Q: The target is a bacterial NIPSNAP domain-containing protein, or possibly one domain of it: MKRIAFALVFLTVQAFAAEPPRMLVEIYHIAPGQHTAFLEAIAKYDEANRMAGLPPRQLYVHSDGASWDFLFIQPAETPPDKTAALNAAWEKLGLPSGADFFLSFRQYIASHEDTFVLGPTTAADFLASRKSKKK

The starting binder is a nanobody: QVQLVESGGGMVQPGGSLRLSCAASGFTFKYYVMSWVRRAPGKGPEWVSVISQKGDSTSYADSVEGRFTISRDNAKNTLYLQMNSLKPEDTALYYCARHHPRSLMGAIDYWGQGTQVTVSS

Computed backbone of the complex, before any changes:
């Protein structure tokens, strides 16, 4: 009796929920009369992103409810191969980085909050991702 | 993985000096704006100083300007803080911090565990 041994490897395909991406959320209250100038400055940095092969910041403009003016969302990580291109783009556009930039940009801003979040995701997907992370 | 490891803290008398170091790894150090941030007991974080990618632009909090000097050695992937004329109010946990390259207001995306500086008589 010849055995044909198919070794049936039972691969339990677990539906792994992907870890939600880590995002930077920046929330701005703009100084009176500075809204247009602020957005014009943002557009220059979005051009640097484009030159480096990165997406523009996702902008949310206040419509109703809370009192913030603008909310931005972008990935928390910059791909390592894009960081050199970003530095080159800033230099080409005359956008110096460092303290002078941060100080000049503050003139548009009454207050800001920065936080890191995980998402976008759903309650179900987030719960599933936590079970996979726990082993 | 990004790592920032601070060292050089300790106990010193008022008027003394300390030099803090931060060893950076897991990223291309020269492409990142870096800062020192401190947290005094019972207080929130306070930016101390910031340095540009090339080290050619620096800024300091008013409370430390003239006494502290930030510097970097991009060949050694190391950030420094020279602290002179130390005062009791400089007592804090000092963090090396990396700025998110696309944050316009300098959001910090990584920092280390900190090194303690204690200034007391």
């Amino acid at each position: 009796m010849k055995r044909i041994a198919f070794a049936l490897v039972f691969l339990t395909v677990q539906a792994f929920a992907a870890e939600p991406p880590r995002m930077l959320v920046e929330i701005y209250h703009i100084a009176p009369g500075q809204h247009t100038a602020f957005l014009e400055a943002i557009a220059k940095y979005d051009e640097a992103n484009r030159m480096a092969g990165l997406p523009p910041r996702q902008l949310y403009v206040h419509s109703d409810g809370a009192s913030w003016d603008f909310l931005f969302i972008q990935p928390a990580e910059t791909p390592p191969d894009k960081t050199a291109a970003l530095n080159a783009a800033w230099e080409k556009l005359g956008l110096p980085s460092g303290a002078d930039f941060f100080l000049s940009f503050r003139q548009y801003i009454a207050s800001h909050e920065d936080t890191f979040v995980l998402g976008p995701t759903t309650a179900a997907d987030f719960l599933a991702s936590r079970k996979s992370k726990k082993k | 993985q990004v790592q920032l490891v601070e060292s050089g803290g300790g106990m010193v008398q008022p008027g003394g000096s300390l030099r803090l170091s931060c060893a950076a790894s897991g990223f291309t150090f020269k492409y990142y704006v870096m800062s020192w941030v401190r947290r005094a007991p019972g207080k929130g974080p306070e930016w101390v100083s910031v340095i540009s990618q090339k080290g050619d632009s620096t800024s300091y909090a008013d409370s430390v300007e003239g006494r502290f000097t930030i510097s970097r050695d991009n060949a050694k992937n190391t950030l420094y803080l020279q602290m002179n004329s130390l005062k009791p109010e400089d007592t804090a946990l000092y963090y090396c911090a990396r700025h998110h390259p696309r944050s316009l207001m300098g959001a910090i995306d990584y920092w280390g565990q900190g090194t303690q500086v204690t200034v007391s008589s």

Where do they meet?

A: The site spans target strands bearing Glu26, Tyr28 and Phe116, a loop around Glu77, and helices bearing Thr83, Ala99 and Phe102. The binder's CDR3 loop supplies most contacts, with help from CDR1 and CDR2. Numbering is sequential along each chain, not an antibody scheme. Every structure and binding outcome here is computed rather than measured.

Q: Each trial edits the incumbent, the best binder so far. What does Tyr32→Thr + Tyr110→Phe do?

A: The variant is predicted to bind worse. Tyr32 in CDR1 hydrogen-bonds to and rests against target Thr83, as Tyr110 in CDR3 does with target Glu77. Neither replacement holds a steady contact, and binder Tyr31 loses its backbone bond to target Asn87. Either edit could be responsible.

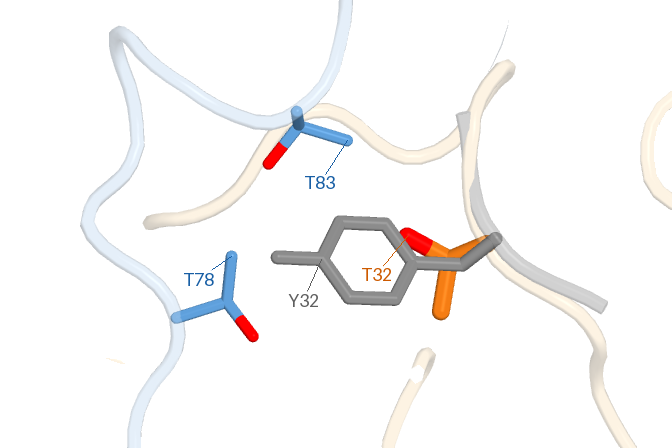
Tyr32→Thr, with the old side chain gray, the new one orange, and target Thr78 and Thr83 blue. Throughout, dashed lines are the polar contacts of just the one model drawn; a bond that most other predictions lack is treated as absent in the text.

Q: And Arg98→Phe + Tyr110→Leu, both in CDR3?

A: Predicted binding is far worse. Arg98 only grazes target Glu77, while Tyr110 bonds to it. Removing both polar neighbors of that acid may be costly, but the variant cannot be placed reliably, so its contacts are unknown.

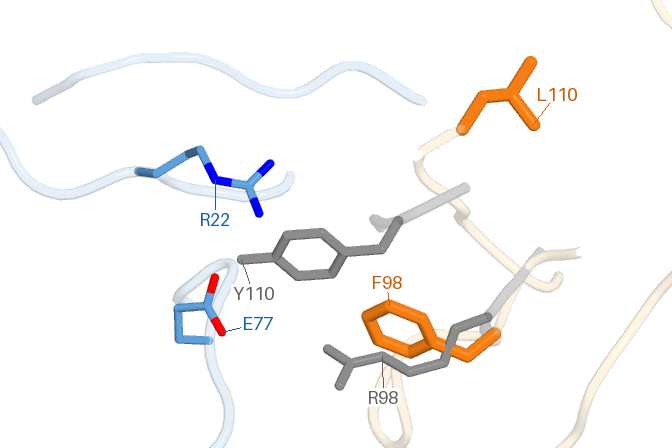
Arg98→Phe + Tyr110→Leu laid onto the earlier design's pose, near target Arg22 and Glu77.

Q: What about Asp109→Leu in CDR3?

A: It is predicted to bind better and becomes the incumbent. Aspartate lies against target Phe116; leucine keeps that contact and adds Arg22. A nonpolar side chain plausibly suits the aromatic ring and arginine's hydrocarbon stem. Elsewhere, binder His100 gains target Gln74, while binder Pro101 leaves target Thr78.

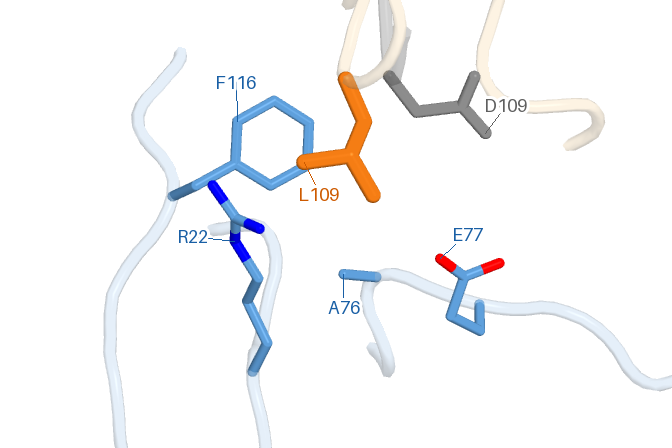
Asp109→Leu beside target Arg22 and Phe116.

Q: How does Gln53→Asn + Gly106→Ile fare?

A: This pair is predicted to bind far worse. Gln53 in CDR2 hydrogen-bonds to target Asn87, and Gly106 in CDR3 brushes target Phe102. Asparagine may fall short, or isoleucine may crowd the loop, but there is no dependable model of the complex to decide.

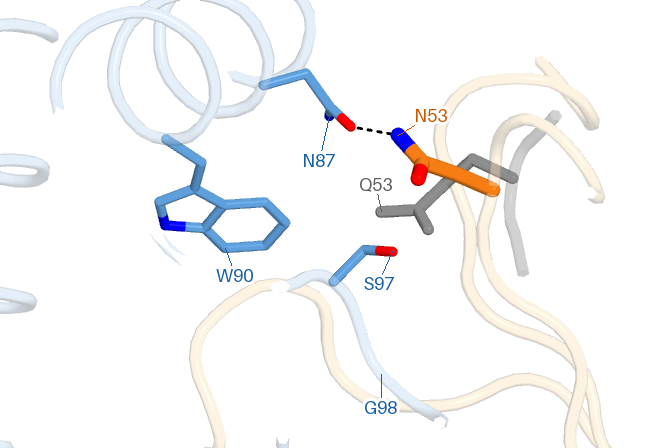
Gln53→Asn near target Asn87, Trp90 and Gly98.

Q: What happens with Ser103→Lys in CDR3?

A: Binding is predicted to be far worse. Serine hydrogen-bonds to target Glu26. Lysine instead lies along target Leu24 and Glu26 and forms a salt bridge with Asp114. CDR2 gains contacts, but binder Val33 and His100 lose some, suggesting that the long side chain shifts the fit.

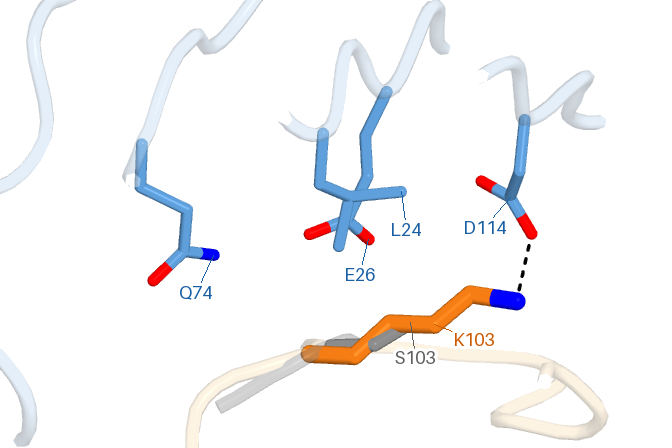
Ser103→Lys among target Leu24, Glu26 and Asp114.

Q: And Met105→Phe, further along CDR3?

A: It is predicted to bind worse. The ring keeps methionine's contacts with target Tyr28, Ile109 and His112 and adds Arg106, so contacts alone don't explain the decline. Flexible methionine may simply fit more comfortably.

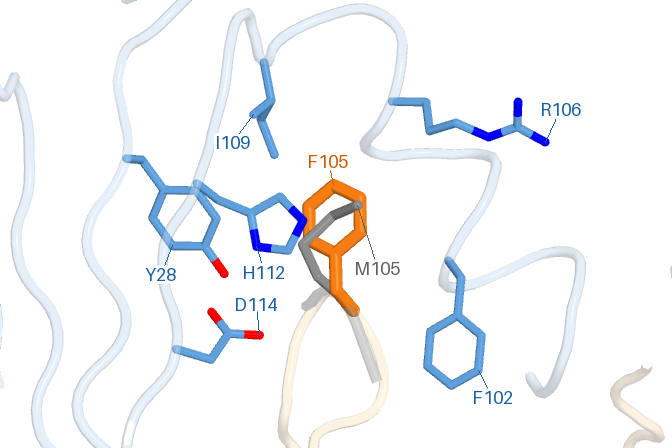
Met105→Phe with target Tyr28, Arg106, Ile109 and His112.

Q: What comes of His99→Asn + Leu104→Pro in CDR3?

A: Predicted binding is about the same, so the incumbent stays. Asparagine retains histidine's contact with target Phe102. Proline keeps target Phe101 and Phe105 but gives up Tyr28, Phe38 and Ile42. Lacking an amide hydrogen, it also loses leucine's backbone bond to target Glu26. Why these losses carry no net cost is unclear.

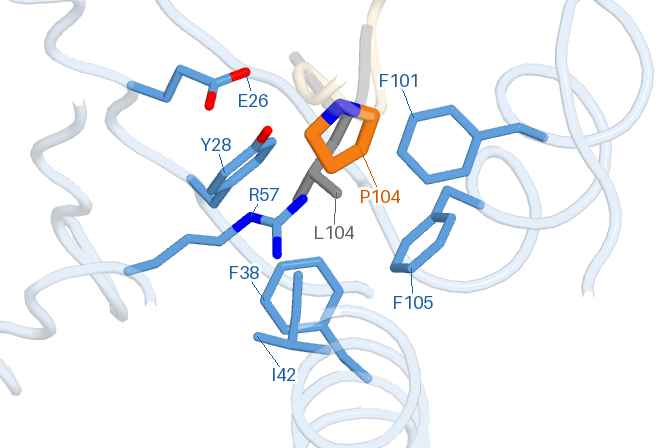
Leu104→Pro near target Glu26, Tyr28, Phe101 and Phe105.

Q: What does Tyr110→Val do?

A: The prediction is worse binding. Valine scarcely reaches target Glu77 and cannot replace tyrosine's hydrogen bond. This single edit suggests that tyrosine's reach, its hydroxyl or both matter, consistent with the earlier paired edits here.

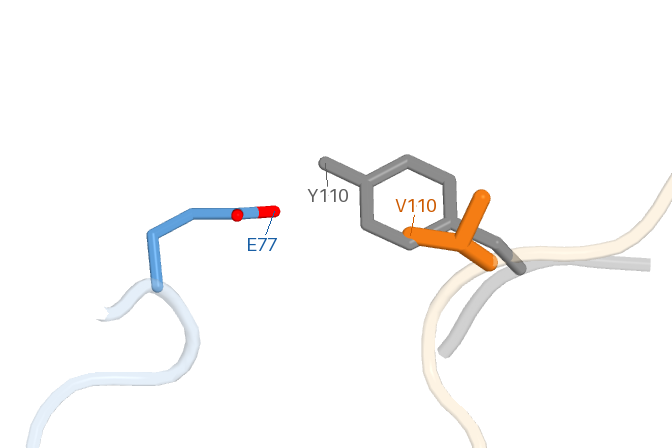
Tyr110→Val beside target Glu77.

Q: How about Leu109→Trp?

A: Tryptophan is predicted to bind worse than leucine. Both touch target Arg22 and Phe116, so the extra bulk finds no new partner. Leucine's size may suit this patch better, though the contacts don't establish why.

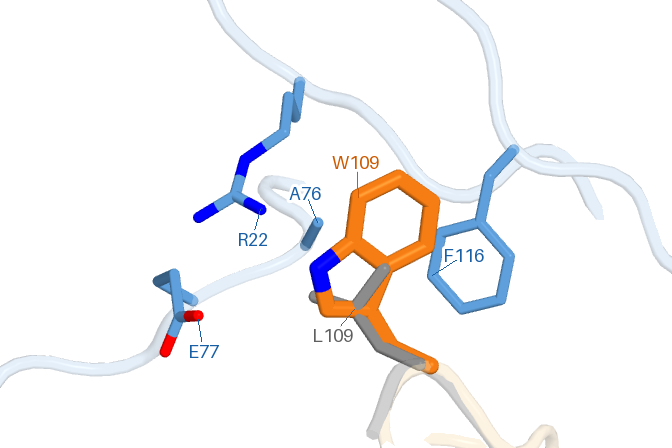
Leu109→Trp beside target Arg22 and Phe116.

Q: And Ser103→Arg?

A: That variant is predicted to bind far worse. Where serine bonds to target Glu26, arginine yields no trustworthy arrangement. Together with lysine, it suggests that long, positive side chains fit poorly here despite the nearby target acids.

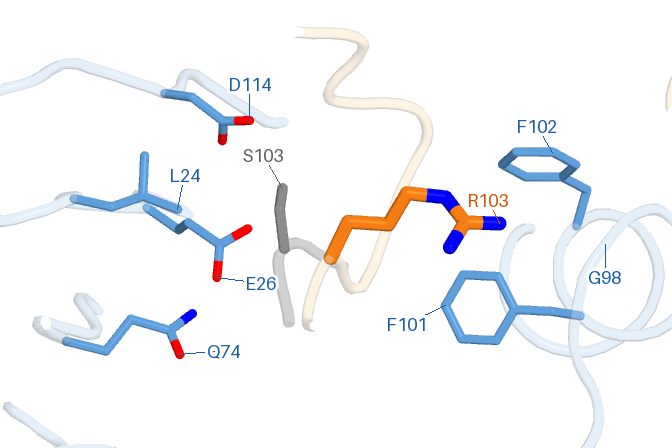
Ser103→Arg with target Leu24, Glu26 and Asp114.

Q: What follows from Val33→Ala + Ser59→Tyr?

A: Predicted binding is better, and both edits enter the incumbent. In CDR1, alanine keeps valine's contacts with target Gly98 and Phe102. In CDR2, Ser59 has no stable partner, whereas tyrosine reaches target Ala99 and Leu103 and hydrogen-bonds to Asp100. Binder Gln53 also gains a bond to the target's Gly98 backbone. Tyrosine's reach is a plausible cause, but neither edit is tested alone.

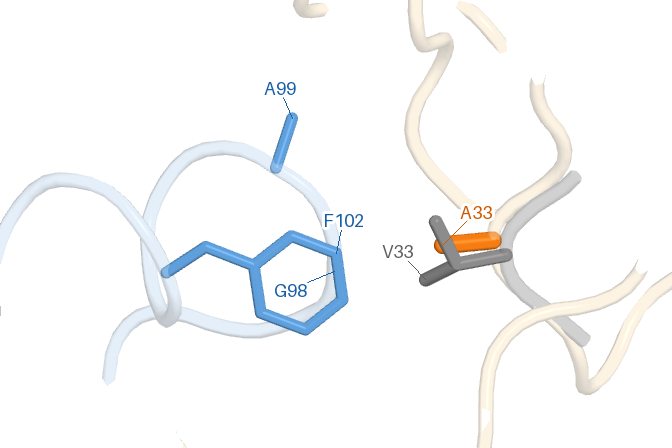
Val33→Ala near target Gly98, Ala99 and Phe102.

Q: What does His99→Asn + Leu104→Pro do on this incumbent?

A: Here it is predicted to bind better, and both edits are carried forward. Asn99 keeps target Phe102. Proline again sheds target Glu26, Phe38 and Ile42, but now retains Tyr28 alongside Phe101 and Phe105. Binder Val50 gains target Phe102, binder Pro101 gains target Trp90, and binder Ser52 bonds to the target's Ala99 backbone, although binder Met105 loses a contact with target Arg106. The edits at 33 and 59 may let the loops settle differently, so a neutral pair can be worth revisiting.

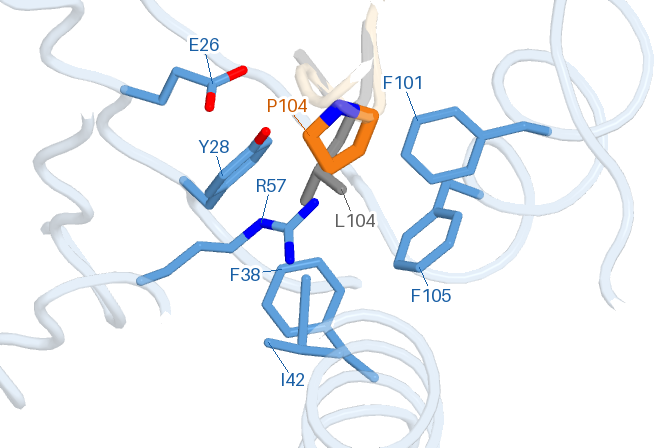
Leu104→Pro among target Tyr28, Phe38, Ile42, Phe101 and Phe105.

Q: How does Gly106→Ser + Leu109→Gln compare?

A: It is predicted to bind far worse. Serine presses more closely on target Phe102. Glutamine keeps target Phe116 and bonds to the Ala76 backbone, but loses Arg22. Binder Arg102 also loses its bond to target Glu77 and its packing against Thr78. Crowding at 106 or polarity at 109 could be responsible.

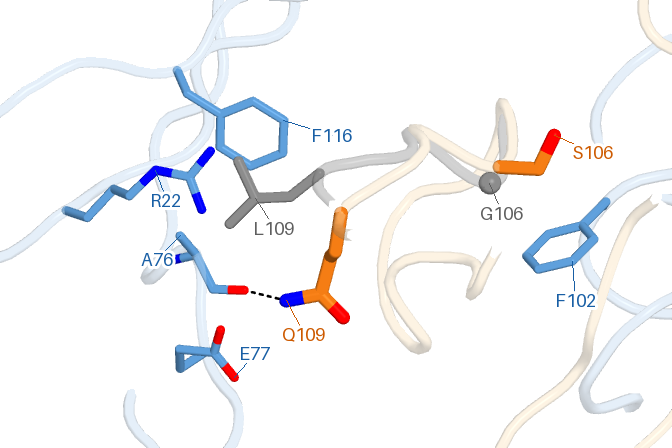
Gly106→Ser + Leu109→Gln with target Arg22, Ala76, Phe102 and Phe116.

Q: And Pro104→Tyr?

A: Far worse binding is predicted. Tyrosine touches target Phe101 and Phe105 but loses Tyr28. Binder Ala33 and Val50 part from target Phe102, and binder Ser52 loses its bond to target Ala99. The large ring may displace the neighboring loops.

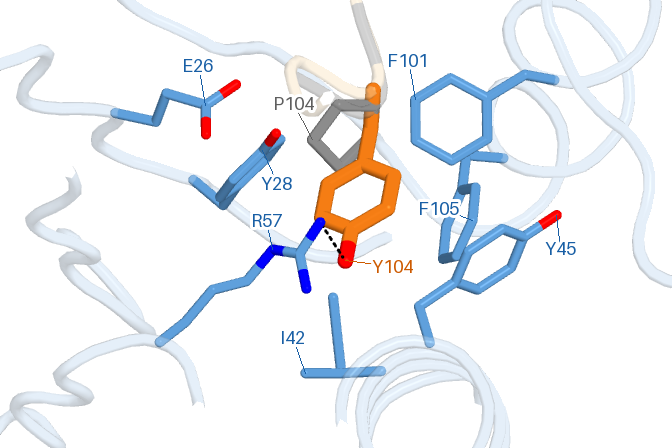
Pro104→Tyr near target Tyr28, Phe101 and Phe105.

Q: What about Ala33→Trp + Pro101→Gln?

A: The pair is predicted to bind far worse. Tryptophan keeps target Gly98 but trades Phe102 for Phe101. In CDR3, glutamine exchanges proline's contact with target Trp90 for Leu86 and hydrogen bonds to Thr78 and Thr83. Binder Tyr31, Tyr32 and Val50 all lose interactions, so the new bonds may come at the expense of the wider fit.

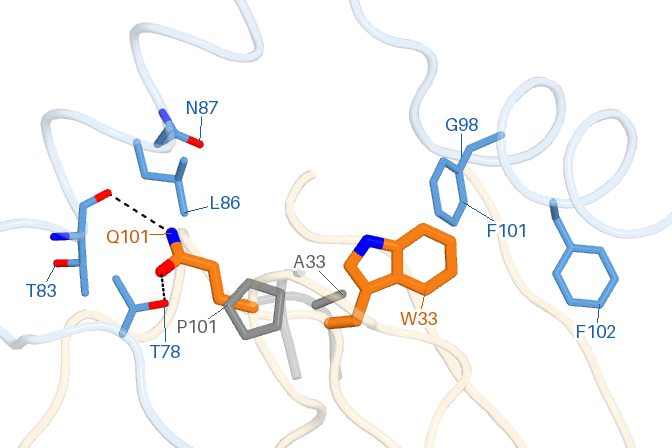
Ala33→Trp + Pro101→Gln with target Thr78, Thr83, Gly98 and Phe101.

Q: What does Arg102→Asn do in CDR3?

A: Predicted binding is essentially unchanged, and the incumbent keeps arginine. Arginine lies against target Leu54, Thr78 and Leu86, bonding to Thr78 and the Glu77 backbone. Asparagine bonds to target Asn49 and Arg57 instead. Both use their own backbone to bond to target Arg57 and Gln74, which may explain the tolerance.

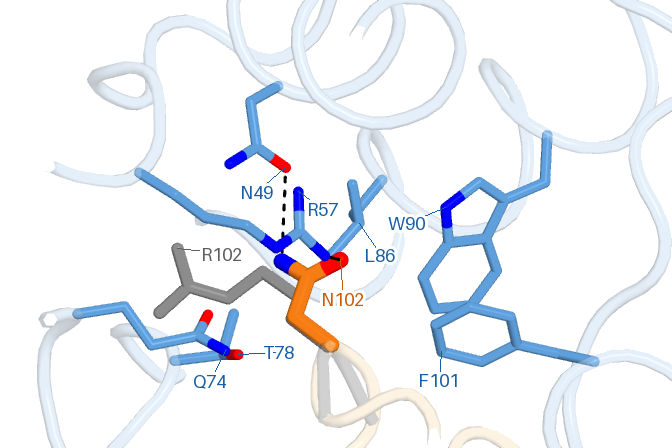
Arg102→Asn among target Asn49, Arg57, Gln74 and Thr78.

Q: And Lys54→Asn + His100→Ile?

A: This variant is predicted to bind worse. In CDR2, Lys54's salt bridge to target Glu91 disappears without replacement. In CDR3, His100 touches target Leu24 and Ala76 and bonds to the backbone of Pro75 and Ala76, whereas isoleucine meets only Phe116. Binder Ser52 and Arg102 lose contacts too. Either missing polar anchor could matter.

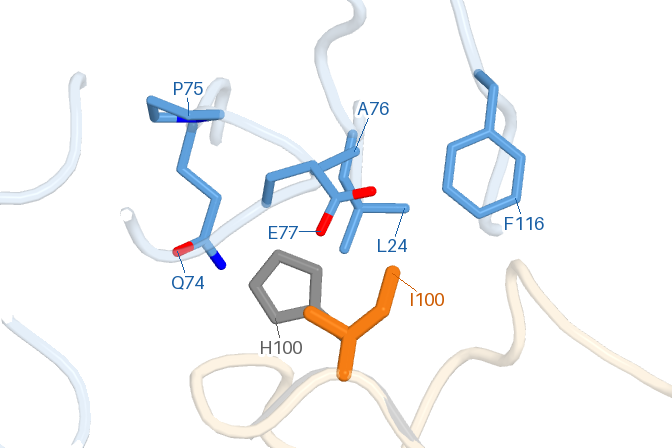
His100→Ile near target Leu24, Pro75, Ala76 and Phe116.

Q: Which design is best overall?

A: The incumbent carrying Val33→Ala + Ser59→Tyr + His99→Asn + Leu104→Pro + Asp109→Leu. It is predicted to bind far better than the start, with a confidently modelled interface. Its sequence is: QVQLVESGGGMVQPGGSLRLSCAASGFTFKYYAMSWVRRAPGKGPEWVSVISQKGDSTYYADSVEGRFTISRDNAKNTLYLQMNSLKPEDTALYYCARNHPRSPMGAILYWGQGTQVTVSS

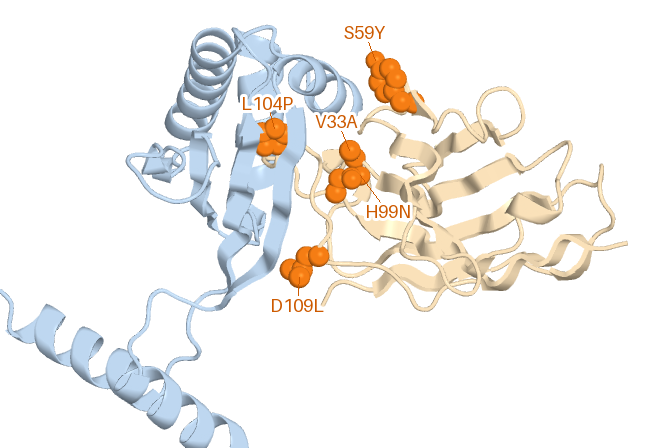
The whole final complex, with the target pale blue, the binder pale orange, and side chains that differ from the start as orange spheres.

Q: What does this target want from a binder?

A: The predictions favor a CDR3 that combines polar anchors with moderately sized nonpolar side chains. Binder His100 bonds to the target backbone, small Ser103 to target Glu26, and Tyr110 to target Glu77. Position 102 anchors through its backbone and accepts arginine or asparagine. For packing, they favor binder Leu109 against target Arg22 and Phe116, Met105 against target Ile109 and His112, and Pro104 among the target's aromatic rings.

Pro104 and Asn99 help as a pair once Ala33 and Tyr59 are present; those two place a small side chain beside target Phe102 and a hydrogen-bonding ring beside target Asp100.

The predictions disfavor long, positive side chains at binder position 103, bulky rings at 104, 105 and 109, and replacing Tyr110. Enlarging 33 or 106 also looks risky, though only paired edits support that. An added contact, even a salt bridge, appears to be worth little when it disturbs the surrounding fit.